Researcher: The target is a galectin from ray-finned fish, possibly a single domain: MAEPSMEKDAINTEDDHLNNSFGDPGLISPDKEDISRILTVPFKGRIRGGMRPGKKIIVMGIVDPEPDSFDISLTCSSNKEKDEEDKMDVALKLSARFADRQFLRNSRISGKWSEAEASIPYFPFIQDQPFRIEIHCEHQRFRIFVDGHQLFDFYHKVKSLLTIDMIRIDGSLQITKLG

The starting minibinder has 77 residues: EPPIPEVIKTPEELRIVRRALLKRHDQYFAVKQKLRQAIESGKGTEAEKERLRAQLEVLRLQIEYYIRLMKEYAARQ

Folding the sequences together gives this model.
Amino acid sequence: MAEPSMEKDAINTEDDHLNNSFGDPGLISPDKEDISRILTVPFKGRIRGGMRPGKKIIVMGIVDPEPDSFDISLTCSSNKEKDEEDKMDVALKLSARFADRQFLRNSRISGKWSEAEASIPYFPFIQDQPFRIEIHCEHQRFRIFVDGHQLFDFYHKVKSLLTIDMIRIDGSLQITKLG
Amino acid sequence: EPPIPEVIKTPEELRIVRRALLKRHDQYFAVKQKLRQAIESGKGTEAEKERLRAQLEVLRLQIEYYIRLMKEYAARQ
Repeated sequence: MAEPSMEKDAINTEDDHLNNSFGDPGLISPDKEDISRILTVPFKGRIRGGMRPGKKIIVMGIVDPEPDSFDISLTCSSNKEKDEEDKMDVALKLSARFADRQFLRNSRISGKWSEAEASIPYFPFIQDQPFRIEIHCEHQRFRIFVDGHQLFDFYHKVKSLLTIDMIRIDGSLQITKLG
Repeated sequence: EPPIPEVIKTPEELRIVRRALLKRHDQYFAVKQKLRQAIESGKGTEAEKERLRAQLEVLRLQIEYYIRLMKEYAARQ
């Protein structure tokens, strides 16, 4: 199967000195198989240094051909040892639901889910299409952007942002860049 | 730019394809923003908008192709 071709007529200048997609040292570390550089779902990784105001996470991917849902979760590890995932606090869980076109956000603190927030101006995900999600951490909230447009925010429920040190991604998507 | 292998057989070839994938995904986003600006400003001609949409489709297909190569390699490991 041959590579599709493209005529370049954009002003965009490609910069060849960018050596790798993980050029930013230490933002996200995969738990397993870092050597493969294939970001498979379900994905688990560490947010090095935890979250803090001014930090952002970028998830680039492509929606599956027949999607049902996907989730992106920022969680808090309790210790150095592996803990049960159902006991970890979830600082932010983003959930895309394709059947009813919802993009939900919620948190779980001390085992207790809050009420999911559902208000969005539009559902931004389309089967087979690339996307870019940005999670911007501010002092009092996360701001969530998709393809450059802010869809909503989510006020922090976790008191210490530095404890938000794990990311999980699963569902009907392929991850192309995470950083 | 290194040529894209038709089949990934080595870690070096994987690196080449992955770099190409990331470049095309960045290009996809840049072209998508350019199309949005052309629409929102009212200054873009219909011909310009159609060229940008065509570019997006080619980039989407290239991204899909590179992902297939990488998934096939992963399946053989």

Where does it sit?

Modeller: Two binder helices lie mainly against the target's strands. There the target offers a largely nonpolar patch of Met60, Ile62, Pro130 and Thr176, along with charged Asp128, Arg132 and Lys177, and Asp147 in a loop. Every structure and outcome here is computed rather than measured.

Researcher: What do H25L and D26L do in the first helix?

Modeller: Predicted binding is weaker. The binder's His25 hydrogen-bonds to the target's Thr176 and Phe131 backbone. Leucine fills much the same spot but can form neither bond, and the pose shifts. That loss is a likely cause, though the other swap, which brings Leu26 against target Leu18, may contribute.

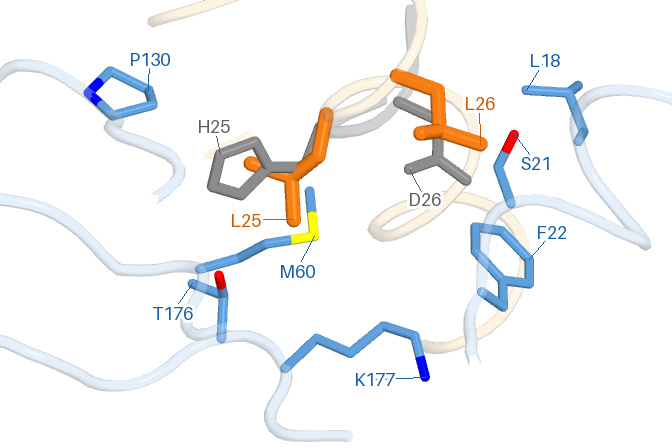
H25L and D26L are shown with old side chains gray, new ones orange, and target residues, including Met60, Pro130 and Thr176, blue. In every panel, a dashed line is a polar contact in that particular model; the text goes by what most predictions agree on, which may be fewer bonds.

Researcher: And R19H with Y65F, one in each helix?

Modeller: Computed binding is about level, so the parent sequence stays. Binder position 19 goes from grazing target Leu18 to having no stable partner. The new Phe65 reaches the target's Ala2 and Glu3, with no evident benefit.

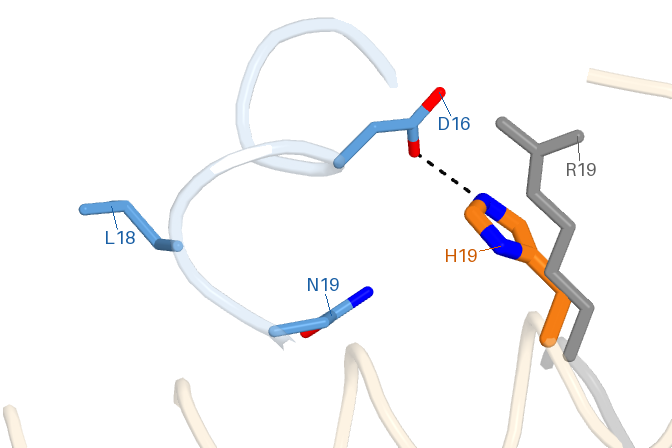
R19H appears with target Asp16, Leu18 and Asn19.

Researcher: What if Y65F comes with F29Y instead?

Modeller: That design scores above the start and becomes the parent sequence. The binder's Tyr29 keeps phenylalanine's contacts with target Arg132 and Asp147 and adds Gly148 as the pose shifts. Phe65 has no lasting contact here. A hydroxyl plausibly suits this polar edge, although neither swap is isolated.

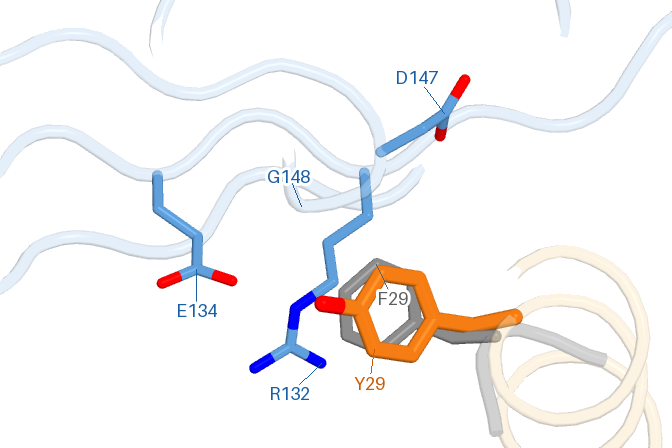
F29Y is drawn with target Arg132, Asp147 and Gly148.

Researcher: How about D26F and Y28Q in the first helix?

Modeller: Computed binding goes down sharply. In the parent sequence, Tyr28 rests on target Pro130, while Asp26 only brushes target Met60. Aromatic rings stack well on proline, so losing that ring may matter, but the design has no reliable pose from which to read new contacts.

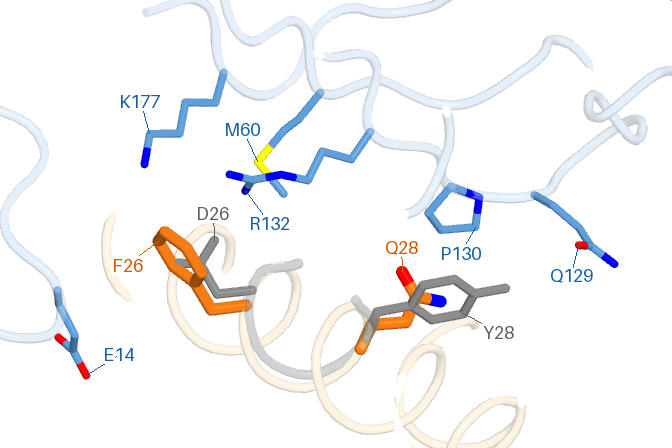
D26F and Y28Q are laid onto the earlier pose near target Met60 and Pro130.

Researcher: What about R36H in the first helix and E64K in the second?

Modeller: The predicted effect is positive, and both swaps are carried forward. The binder's Glu64 sits near target Asp128, negative against negative. Lysine turns that into a salt bridge and also touches target Ile62, while binder Arg60 gains its own bridge and a backbone hydrogen bond to the same aspartate. His36 adds a hydrogen bond to target His149, where arginine only makes contact. Either swap could help.

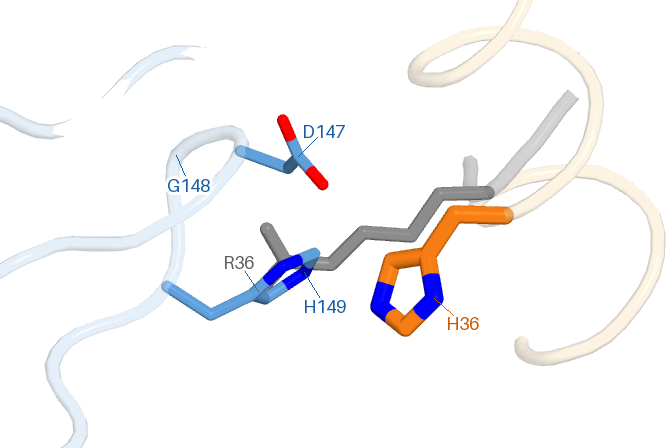
R36H is shown beside target Asp147, Gly148 and His149.

Researcher: How does L21N, in the first helix, fare with K64I?

Modeller: It scores far below the parent sequence. The binder's Leu21 lies against target Thr176, which asparagine hardly reaches. Ile64 retains contact with target Ile62 but gives up the salt bridge to Asp128, and the pose moves. Lost packing and lost charge pairing may both count.

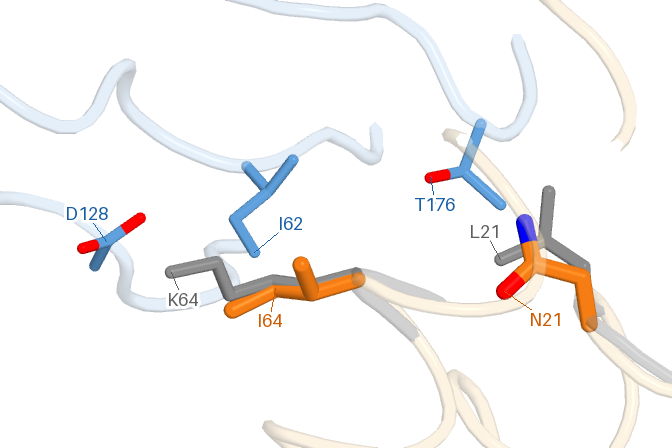
K64I and L21N appear with target Ile62, Asp128 and Thr176, the old binder laid onto the new pose.

Researcher: And K23Y with Y29Q, both in the first helix?

Modeller: Predicted binding is much weaker. Binder position 23 has no stable contact either way. Gln29 loses tyrosine's hold on target Arg132, Asp147 and Gly148, and the binder adopts a different pose. Glutamine may offer too little nonpolar surface to settle there.

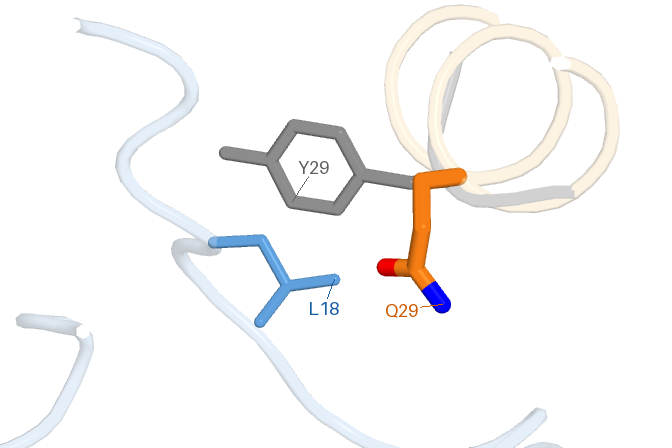
Y29Q appears with target Leu18, the old binder laid onto the new pose.

Researcher: What happens with H36L and, in the second helix, I63F?

Modeller: They are expected to reduce affinity greatly. Leu36 still touches target His149 but cannot hydrogen-bond to it. Phe63 spreads from target Pro130 onto Ile62 and Thr176, while binder His25 loses its packing against that threonine and binder Lys71 its bond to target Gln174. The larger ring may be crowding its neighbours.

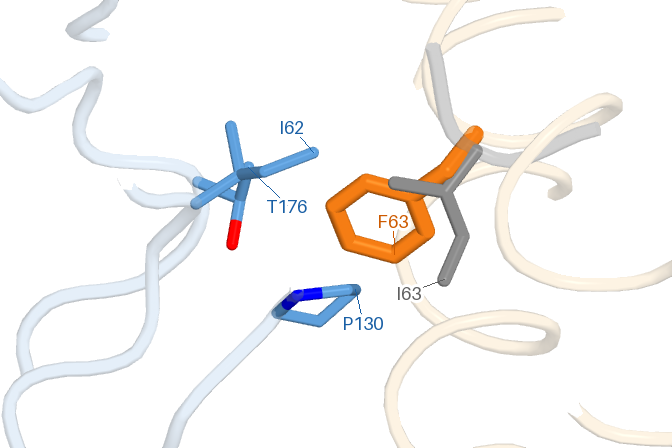
I63F is drawn with target Ile62, Pro130 and Thr176.

Researcher: What about the adjacent swaps L21Y and L22V?

Modeller: Computed binding goes down a long way. Both positions keep their target partners, Thr176 and Lys177, and Tyr21 adds a hydrogen bond to the target's Ile175 backbone. However, the pose shifts, and the second helix loses contacts with target Gln129, Ile62 and Thr176. Perhaps accommodating tyrosine costs more than its new bond returns.

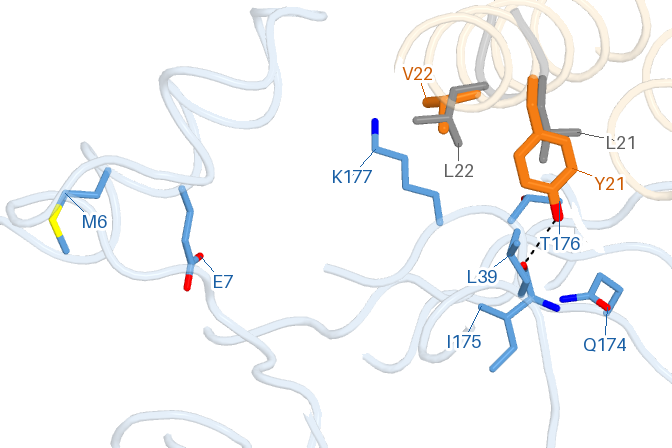
L22V and L21Y are shown near target Ile175, Thr176 and Lys177.

Researcher: And R19K with H36R?

Modeller: Predicted binding is essentially unchanged, and the parent sequence stays. Binder position 19 remains without a partner, and Arg36 here touches and hydrogen-bonds to target His149 just as histidine does. This suggests that E64K supplies most of the earlier gain.

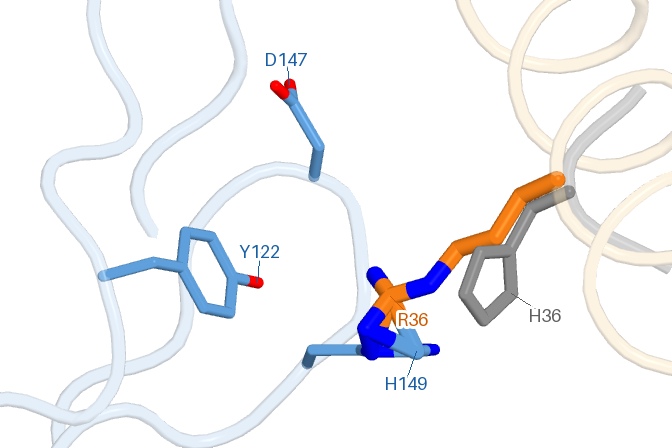
H36R appears with target Tyr122, Asp147 and His149.

Researcher: What do R19F and Y29F do?

Modeller: Their predicted effect is negative. Phe19, like arginine, finds no stable contact. Phe29 gives up target Gly148 and gains Met60, Pro130 and Phe131, while binder Ile63 loses that proline. A longer list of neighbours need not mean a better fit, and the result is consistent with tyrosine being preferred over phenylalanine here.

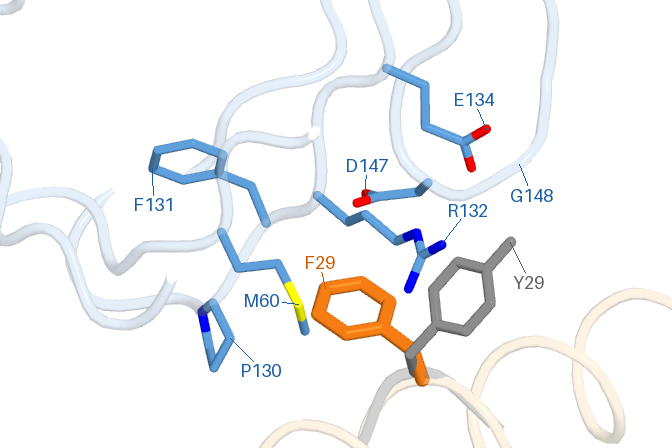
Y29F is drawn with target Met60, Pro130, Phe131, Arg132 and Asp147.

Researcher: How about R60L and M70L in the second helix?

Modeller: The design scores far below the parent sequence. Leu60 keeps contact with target Pro130 but loses arginine's salt bridge and backbone hydrogen bond to Asp128. Leu70 only skims target Ile38, where methionine sits against it, and the pose shifts. The weakened charge network is a likely cause, though the shorter reach at 70 could add to it.

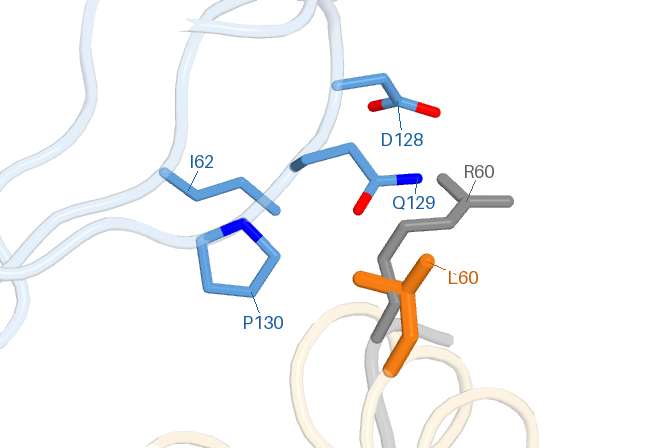
R60L is shown with target Asp128, Gln129 and Pro130.

Researcher: And L21F with K23R?

Modeller: Predicted binding is far weaker. Binder position 23 stays out of contact, and Phe21 meets target Thr176 as leucine does, but binder His25 loses its bond to the target's Phe131 backbone. A bulky ring one turn away may disturb the histidine, although the contacts only partly explain so large a drop.

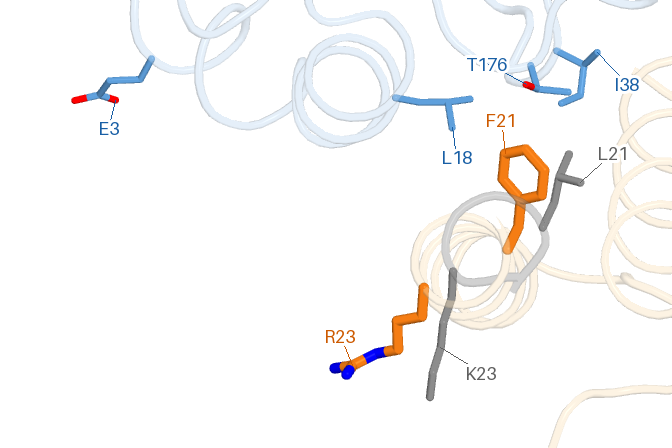
L21F and K23R appear with target Leu18, Ile38 and Thr176.

Researcher: What about R18Y and Y29M in the first helix?

Modeller: Computed binding goes up, and this becomes the parent sequence. The binder's Arg18 lies near target Arg37, another positive charge. Tyrosine removes that pairing, nestles against the target's helical Ile35 and Ile38, and hydrogen-bonds to its Thr176 backbone. Flexible, nonpolar Met29 keeps target Arg132 and Asp147 and trades Gly148 for Phe131. In the shifted pose, binder Pro11 meets target Lys32 and binder Gln33 bonds to target His149. The credit belongs to the pair.

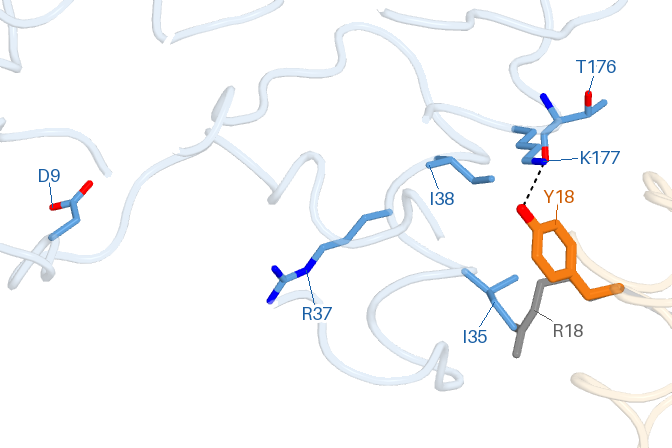
R18Y is drawn with target Ile35, Arg37, Ile38 and Thr176.

Researcher: How do Y18M and H25I fare?

Modeller: They are expected to reduce affinity sharply. Of tyrosine's target partners, Met18 keeps only Ile35. Ile25 stays on the nonpolar patch but lacks histidine's bonds to target Phe131 and Thr176. The binder shifts, and its Leu21 and Leu22 lose their contacts, suggesting that the missing hydrogen bonds help align the helix.

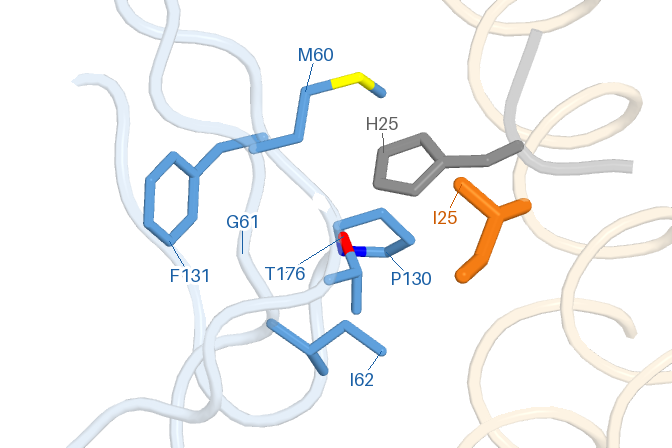
H25I is shown among target Met60, Ile62, Pro130, Phe131 and Thr176.

Researcher: And Y18R with M29P?

Modeller: That scores below the parent sequence. Arg18 loses tyrosine's contacts with the target isoleucines and its backbone bond, and Pro29 keeps none of methionine's contacts. Proline also lacks the backbone hydrogen a helix uses, and distortion might explain why binder His36 leaves target His149.

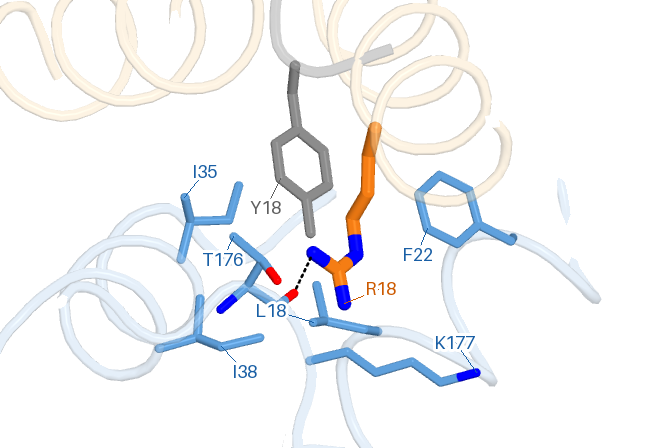
Y18R appears with target Ile35, Ile38 and Thr176.

Researcher: What about Y28F with A74D in the second helix?

Modeller: The predicted effect is neutral, so neither swap is kept. Phe28 loses tyrosine's hydrogen bond to target Gln129 but still covers Pro130, suggesting that the ring matters more than the hydroxyl. Where alanine only grazes target Leu39, Asp74 touches it and bonds to target Ser36. Gains and losses may also cancel.

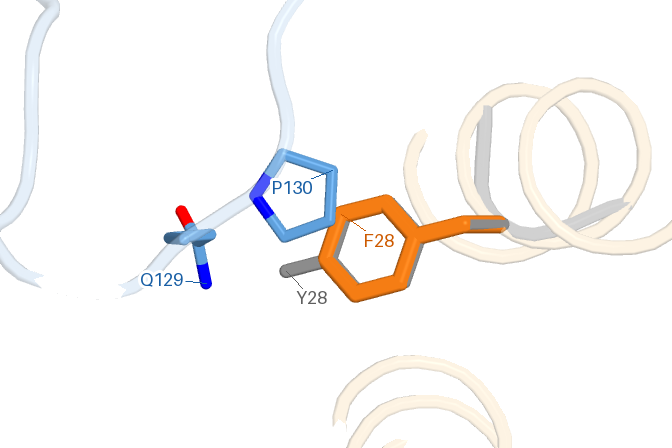
Y28F appears with target Gln129 and Pro130, the old binder laid onto the new pose.

Researcher: Which design ranks highest overall?

Modeller: The one carrying R18Y, F29M, R36H, E64K and Y65F. Its predicted binding is far stronger than the start's, and its interface is modelled with confidence: EPPIPEVIKTPEELRIVYRALLKRHDQYMAVKQKLHQAIESGKGTEAEKERLRAQLEVLRLQIKFYIRLMKEYAARQ

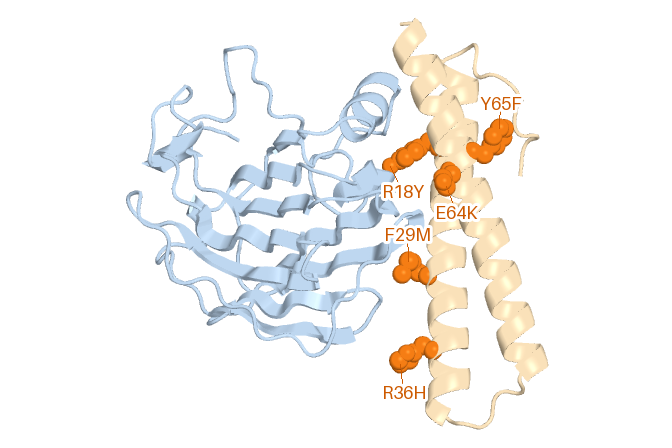
The final complex has the target pale blue, the binder pale orange and side chains differing from the start as orange spheres.

Researcher: What does this target want from a binder?

Modeller: On the binder's first helix, the predictions favor His25 for hydrogen bonds to target Phe131 and Thr176, leucines at 21 and 22, and an aromatic ring at 28 over target Pro130. They favor Tyr18 paired with Met29, both supplying nonpolar surface, and histidine or arginine at 36 beside target His149. On the second helix, they favor positive Arg60 and Lys64 around target Asp128, supported by nonpolar Ile63 and Met70. Binder positions 19, 23 and 65 make little consistent contact.

Because the swaps come in pairs, individual warnings are inferences. Still, the predictions argue against like charges facing target Arg37 or Asp128. In the binder, they also disfavor aliphatic replacements at 25, 60 or 64, bulky rings at 21 or 63, asparagine at 21, glutamine at 28 or 29, and proline at 29.